# Nanobody mutations at a phenylalanine–tRNA ligase B5 domain

A helical lysine stood out at this site, held between two aspartates of the starting nanobody. It belonged to the target, the B5 domain of the phenylalanine–tRNA ligase beta subunit from Brucella abortus biovar 1. Every structure and outcome here was computed, and none came from a binding experiment.

Target sequence: HTARVIDFPVTEVKRLTGLDVSYEDAFDILKRLGFGVEGDGKTIRATVPSWRGDVEGKADLVEEVMRIHGINRIDP

Starting nanobody (VHH): QVQLQESGGGLVQAGGSLRLSCTTSGRTSGIAIMSWFRQAPGEEREFVGAIMRKSGFTYYADSVKGRFTISRDNAKNTFYLQMNSLKTEDTAVYYCAAMVYPSPYSDDLESYWGQGTQVTVSS

Modelled complex:
């Protein structure tokens, strides 16, 4: 039952990929995906759901944010 | 600890195509994300797109979505940027970057950058 916890500074998304995602959007994205989320407006403490053995580190959280962020956007 | 070298830049007419390559060497097993960025004179560096090494998921900036494609050849330690339907505003120096876990015990990612390759799109 020990869950993996990743401390995720939301600025990592911009630093690693250049994608501008707000703290609120990243928080909501991870929450909707089933992660436990706590945070201070800069860093999200993300608890990985038990069925997501593929999420091991910050790069995997960046991927989840980018994947959902891309789905939520509407191109003309 | 990771070295990146871009190649494939050059002069191309608008509407044309060009493929950039980014060859990686050194400690490449820790690479988690490969990204392409570009910078035109007098502008800030702009994200172009990224590929996740583990999943192969790709993501693109809106300005290039549908025209650019990132792919990889793991056997050659090479990532590609296929640029189609090029426009004059795509003129820039293109950089590849790798985001790397420096050890199996680190959860921090370090970035490594190539020297850049010039792409010039003429009308």
């Amino acid at each position: 039952h020990t869950a993996r916890v990743i401390d995720f500074p939301v600025t990592e998304v911009k630093r690693l990929t250049g994608l501008d995602v707000s703290y609120e959007d990243a928080f909501d994205i991870l929450k909707r995906l089933g992660f436990g989320v706590e945070g201070d407006g800069k860093t999200i403490r993300a608890t990985v759901p038990s069925w997501r053995g593929d999420v091991e580190g910050k790069a995997d959280l960046v991927e989840e944010v980018m994947r959902i962020h891309g789905i939520n956007r509407i191109d003309p | 600890q990771v070295q990146l070298q871009e190649s494939g830049g050059g002069l191309v007419q608008a509407g044309g195509s060009l493929r950039l390559s980014c060859t990686t060497s050194g400690r490449t097993s820790g690479i988690a994300i490969m990204s392409w960025f570009r910078q035109a004179p007098g502008e800030e560096r702009e994200f172009v797109g990224a590929i996740m090494r583990k999943s192969g998921f790709t993501y693109y900036a809106d300005s290039v979505k549908g025209r650019f494609t990132i792919s990889r050849d793991n056997a050659k330690n090479t990532f590609y940027l296929q640029m189609n339907s090029l426009k004059t505003e795509d003129t820039a120096v293109y950089y590849c970057a790798a985001m790397v876990y420096p050890s199996p015990y680190s959860d921090d990612l370090e970035s490594y950058w190539g020297q850049g390759t010039q792409v010039t799109v003429s009308s």

Residues were numbered sequentially along each chain, without an antibody numbering scheme. All mutations were in the binder, and each candidate was built on and compared with the running best.

## 1. p.Tyr59Ile

In CDR2, Tyr59 lay against target Leu19 and Met66 and hydrogen-bonded to target His69 and Arg73. With isoleucine, predicted binding was stronger, and the candidate became the running best. Ile59 kept only the Met66 contact, while binder Phe47 reached target Leu19, suggesting that nonpolar packing could make up for the lost hydrogen bonds.

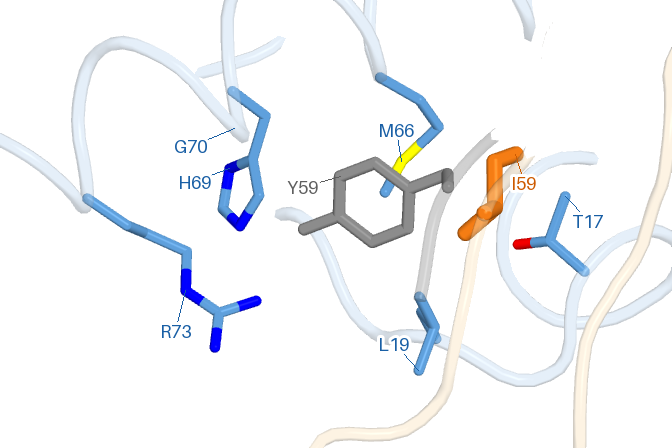
Mutation p.Tyr59Ile, with the old side chain gray, the new one orange, and target residues including Leu19, Met66, His69 and Arg73 blue. Here and below, any dashes link polar atoms that lie close in one sampled model; the description keeps to bonds found in a majority of the models.

## 2. p.Phe57Ser

Phe57 in CDR2 rested across target Glu63, Met66 and Arg67. Serine made the modelled interaction much weaker. No reliable pose emerged, perhaps because so small a side chain left that helical surface uncovered.

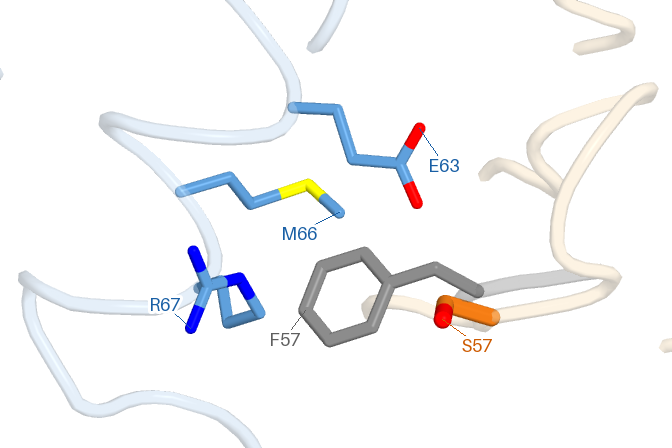
Mutation p.Phe57Ser beside target Glu63, Met66 and Arg67.

## 3. p.Ser55Tyr

Ser55, also in CDR2, formed a hydrogen bond with target Glu63. Tyrosine was expected to hurt greatly, and the binder could not be placed with confidence. The ring may have been too bulky to put its hydroxyl where serine's had been.

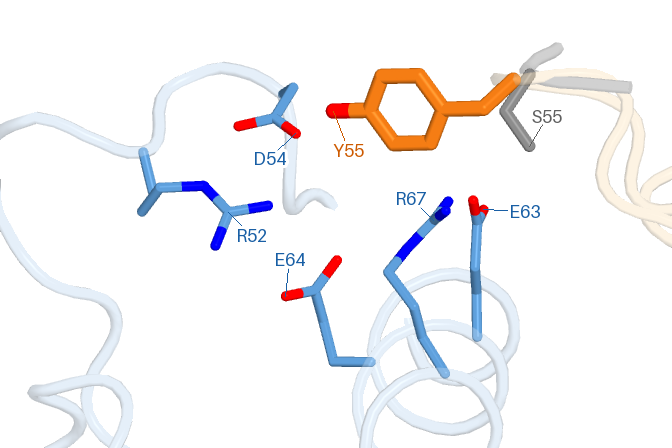
Mutation p.Ser55Tyr, overlaid on the earlier design's pose, near target Asp54, Glu63 and Arg67.

## 4. p.Lys54Arg and p.Ile59Tyr

CDR2 Lys54 made salt bridges to target Glu56 and Asp60 and a hydrogen bond to the backbone of target Asp54, while binder Ile59 touched target Met66. Predicted binding was weaker for the pair. Arg54 reproduced the lysine's contacts, and Tyr59 took target Leu19 back from binder Phe47. Undoing the first mutation could explain the loss, so arginine's own effect remained unclear.

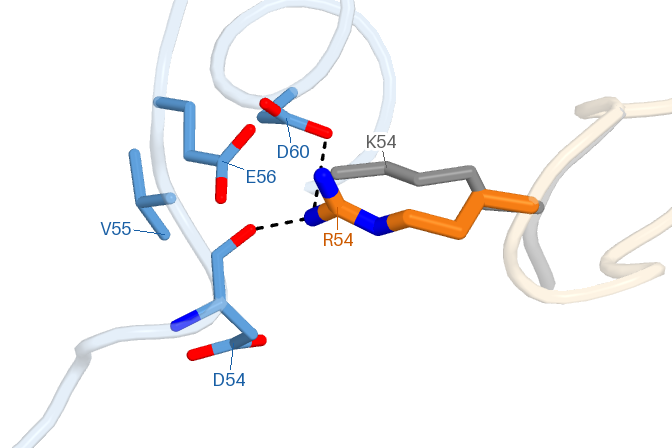
Mutation p.Lys54Arg with target Asp54, Glu56 and Asp60.

## 5. p.Phe57Arg and p.Asp108Glu

Binder Phe57 covered target Glu63, Met66 and Arg67, and Asp108 in CDR3 formed a salt bridge with target Lys58. The modelled interaction got far weaker, leaving no trustworthy pose. Either the lost ring or the longer acid could have been responsible.

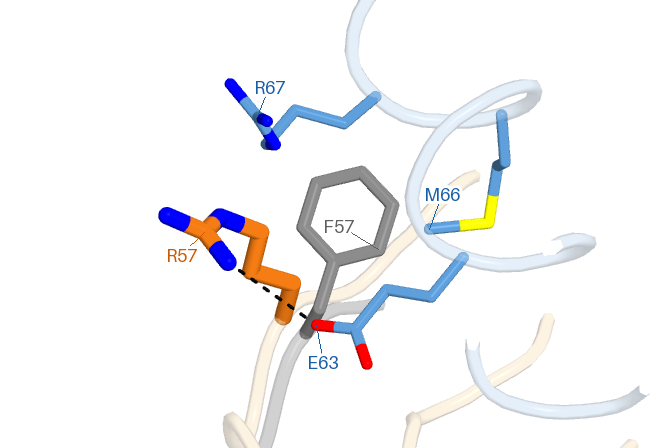
Mutation p.Phe57Arg near target Glu63, Met66 and Arg67.

## 6. p.Leu109Phe

Leu109 in CDR3 nestled against target Leu16 and Ala59, its backbone hydrogen-bonded to target Arg15. Predicted binding was much weaker with phenylalanine. The complex was too uncertain to assign contacts, but a rigid ring plausibly overfilled the space that leucine had occupied.

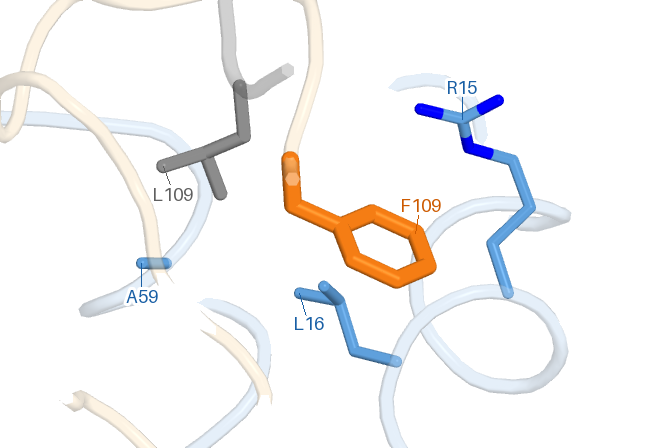
Mutation p.Leu109Phe among target Arg15, Leu16 and Ala59.

## 7. p.Phe57Ile

Isoleucine replaced the binder's Phe57 ring over target Glu63, Met66 and Arg67. This was expected to hurt severely, and no dependable pose was found. Hydrophobicity alone seemed insufficient here; the position may have needed a longer or flatter side chain.

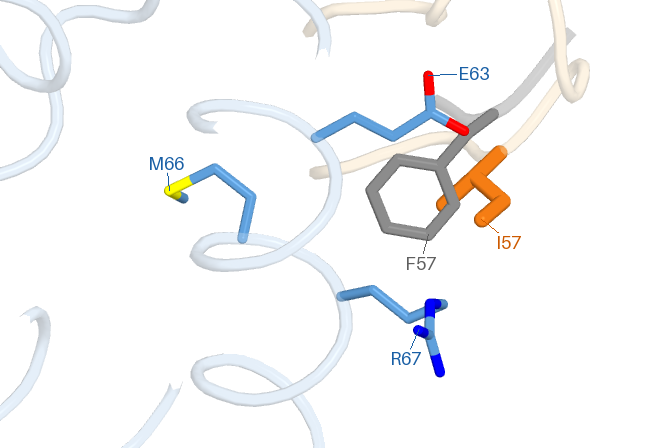
Mutation p.Phe57Ile with target Glu63, Met66 and Arg67.

## 8. p.Met52Phe and p.Met99Phe

Met52 in CDR2 touched target Glu63, and Met99 in CDR3 touched target Leu16. The modelled interaction got stronger, and both mutations entered the running best. Each ring retained the earlier contact, and Phe52 added target Val62. Broader, less flexible side chains may have packed better, though this candidate did not separate their contributions.

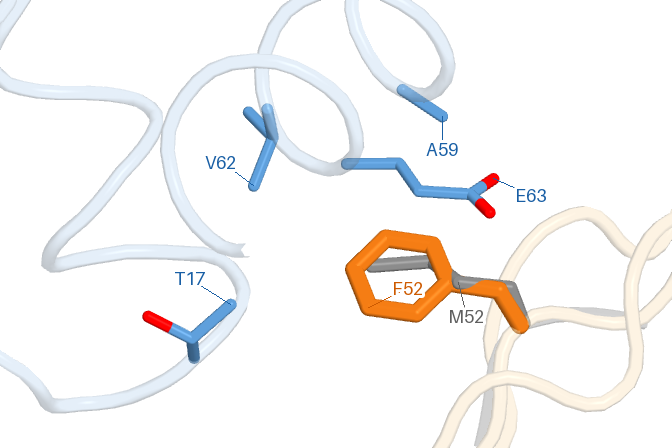
Mutation p.Met52Phe beside target Thr17, Ala59, Val62 and Glu63.

## 9. p.Ile33Leu

Ile33 in CDR1 contacted target Leu16 and Ala59. Leucine left predicted binding about the same and was not kept. It gave up target Ala59, while binder Ser35 gained a hydrogen bond to the backbone of target Leu16, possibly an even trade.

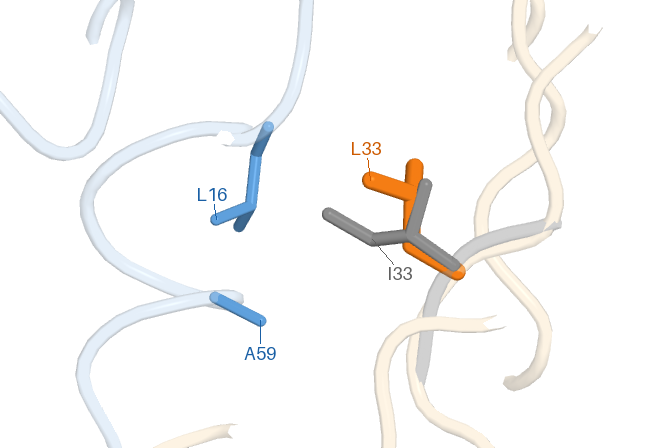
Mutation p.Ile33Leu next to target Leu16 and Ala59.

## 10. p.Asp108Leu and p.Leu109Ile

In CDR3, Asp108 paired with target Lys58, and Leu109 met target Arg15, Leu16 and Ala59. Together the mutations made the modelled interaction far weaker. Leu108 only grazed the lysine, binder Asp107 also lost its salt bridge to it, and Ile109 no longer reached target Ala59. Leaving that positive charge unpaired was a likely cost, although the altered branching at position 109 could also have mattered.

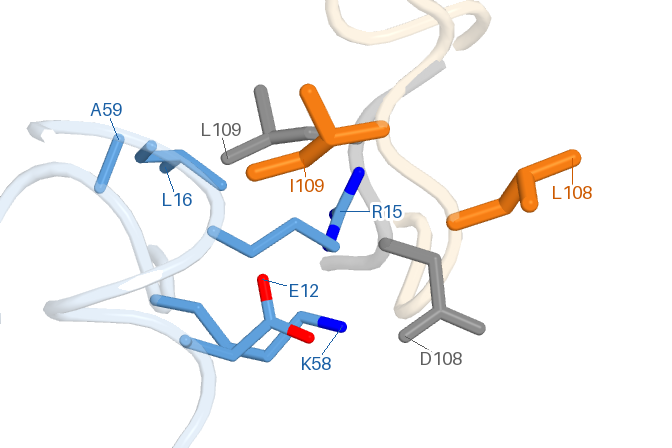
Mutations p.Asp108Leu and p.Leu109Ile near target Arg15, Leu16, Lys58 and Ala59.

## 11. p.Ile59Phe and p.Pro102Asp

Binder Ile59 by now touched target Thr17 and Met66, whereas Pro102 in CDR3 had no consistent target partner. The pair was expected to help and was carried forward. Phe59 lay against target Leu19 and Met66, and Asp102 still lacked a steady contact. Binder Ser35 hydrogen-bonded to the backbone of target Leu16, and binder Asp107 gained contacts with target Gly57 and the Lys58 backbone. The gain may have come from the ring, a resettled CDR3, or both.

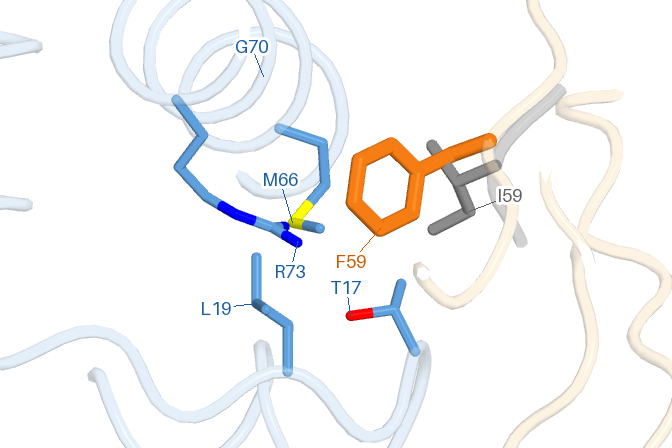
Mutation p.Ile59Phe with target Thr17, Leu19 and Met66.

## 12. p.Phe59Ile and p.Asp107Glu

Binder Phe59 contacted target Leu19 and Met66. Asp107 in CDR3 sat against target Gly57 and held target Lys58 by both side chain and backbone. Predicted binding became weaker. Ile59 returned to target Thr17 and Met66, while Glu107 touched target Ile6 and Lys58 without the salt bridge or hydrogen bond. The extra methylene probably misplaced the carboxylate, but losing the ring may also have contributed.

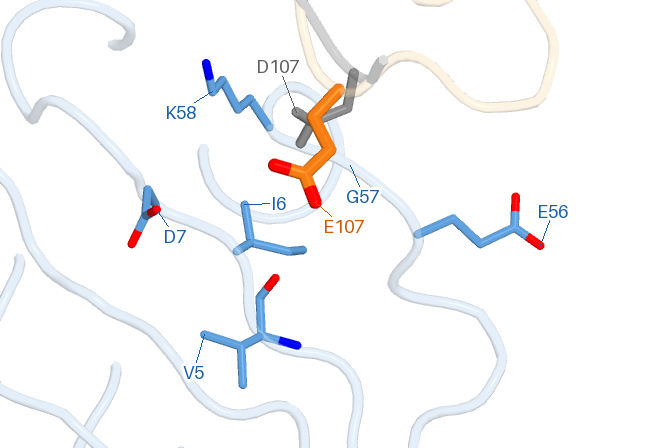
Mutation p.Asp107Glu near target Ile6, Gly57 and Lys58.

## 13. p.Arg53Leu

Arg53 in CDR2 made no lasting contact with the target. The modelled interaction was essentially unchanged with leucine, so the running best stood. Leu53 found no steady partner either, consistent with a position that contributed little to the interface.

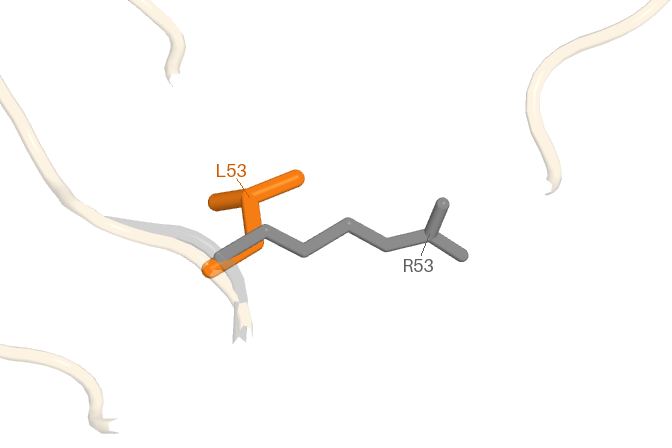
Mutation p.Arg53Leu, with no target residue close enough to draw.

## 14. p.Phe99Met

Phe99 in CDR3, which leaned on target Leu16, was returned to methionine. The reversal was expected to hurt. Met99 still touched the leucine, but binder Ser35 and Asp107 lost their hydrogen bonds to the target backbone, and Asp107 also left target Gly57. This single mutation isolated a benefit of Phe99, whose ring may have braced the surrounding contacts.

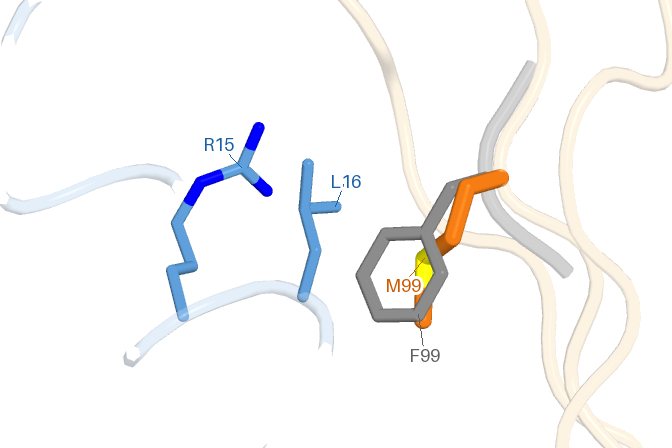
Mutation p.Phe99Met beside target Arg15 and Leu16.

## 15. p.Phe52Met and p.Phe57Arg

In CDR2, Phe52 touched target Val62 and Glu63, and Phe57 spanned target Glu63, Met66 and Arg67. Predicted binding held roughly level, and neither mutation was kept. Met52 lost target Val62. Arg57 lay along target Glu63 and Arg67, forming a salt bridge with the first while close to the second's positive charge, and binder Phe59 shifted from target Leu19 toward both. Gains and losses may have cancelled. Arginine thus appeared tolerable here, so the drop in candidate 5 perhaps reflected binder Glu108 or the different neighbours.

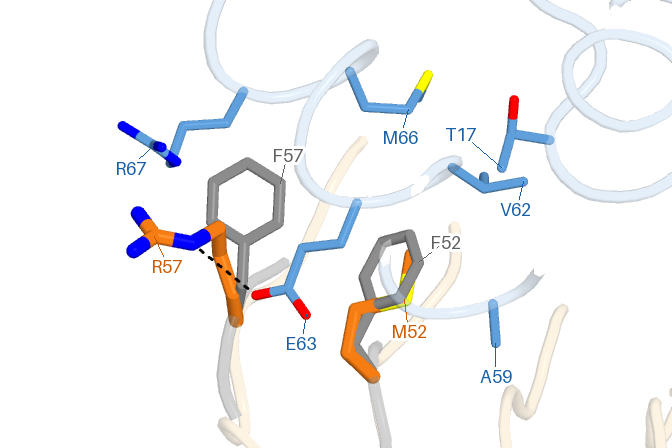
Mutations p.Phe52Met and p.Phe57Arg with target Val62, Glu63, Met66 and Arg67.

## 16. p.Ser35Ile and p.Phe57Asp

Ser35 in CDR1 hydrogen-bonded to the backbone of target Leu16, and binder Phe57 rested on target Glu63, Met66 and Arg67. The modelled interaction got much weaker. Ile35 touched the leucine without that bond, and binder Tyr101 lost its hydrogen bond to the backbone of target Lys58. Asp57 paired with target Arg67 but sat near the negative charge of target Glu63. Repulsion, lost ring packing and missing hydrogen bonds were all plausible causes.

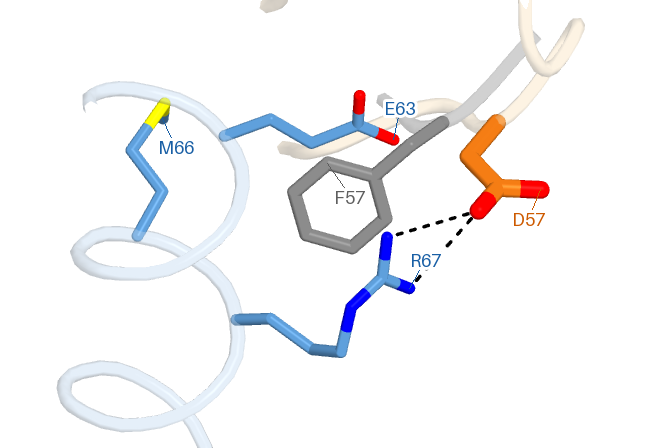
Mutation p.Phe57Asp near target Glu63, Met66 and Arg67.

## 17. p.Ile33Leu and p.Phe57Arg

Binder Ile33 touched target Leu16 and Ala59, while binder Phe57 covered target Glu63, Met66 and Arg67. Predicted binding was stronger, making this the running best. Leu33 kept only target Leu16, and binder Tyr101 lost its packing against target Ala59. Arg57 formed a salt bridge with target Glu63 and lay against target Arg67 despite their like charges, as binder Phe59 traded target Leu19 for those two residues. That neighbouring ring may have supplied the cover that Phe57 once gave. Leu33 alone had been neutral in an earlier background, but neither mutation was isolated in this one.

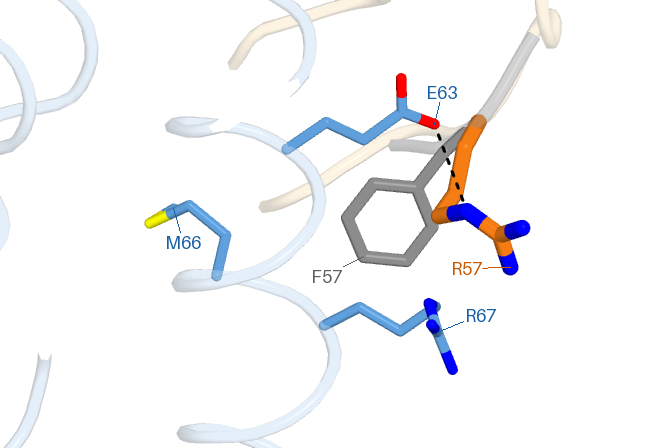
Mutation p.Phe57Arg beside target Glu63, Met66 and Arg67.

## The overall best design

Candidate 17 was the overall best, with far stronger predicted binding than the starting nanobody. It carried p.Ile33Leu, p.Met52Phe, p.Phe57Arg, p.Tyr59Phe, p.Met99Phe and p.Pro102Asp.

Final sequence: QVQLQESGGGLVQAGGSLRLSCTTSGRTSGIALMSWFRQAPGEEREFVGAIFRKSGRTFYADSVKGRFTISRDNAKNTFYLQMNSLKTEDTAVYYCAAFVYDSPYSDDLESYWGQGTQVTVSS

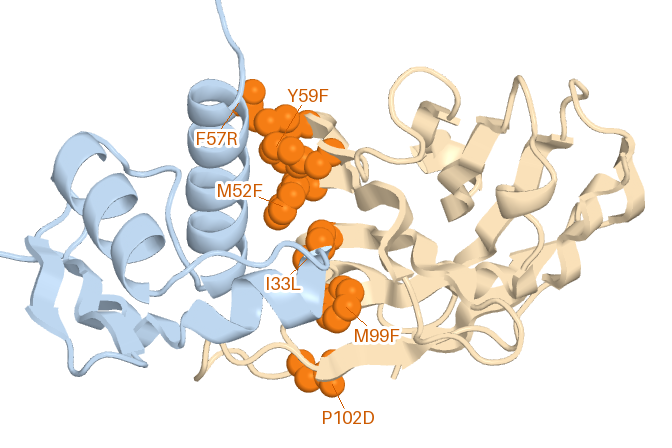
The final complex, with the target pale blue, the binder pale orange, and side chains that differed from the start as orange spheres.

## What the predictions favored

Around target Leu16, the predictions favored nonpolar packing from binder Phe99 and Leu109, with leucine or isoleucine at position 33 and a hydrogen bond from Ser35. Target Lys58 was best served by two short acids, binder Asp107 and Asp108. Binder Lys54 supplied a positive charge for target Glu56 and Asp60.

Along the target helix from Val62 to Arg67, the preferred binder combination was phenylalanine at 52 and 59, a small hydrogen-bonding serine at 55, and a large side chain with a flat end at 57. That meant phenylalanine or, with suitable neighbours, arginine.

The clearest binder changes to avoid were serine or isoleucine at 57, large rings at 55 or 109, and methionine in place of Phe99. Replacing either Asp107 or Asp108, or introducing Ile35 or Asp57, also accompanied weaker predicted binding, although each was tried only alongside another mutation.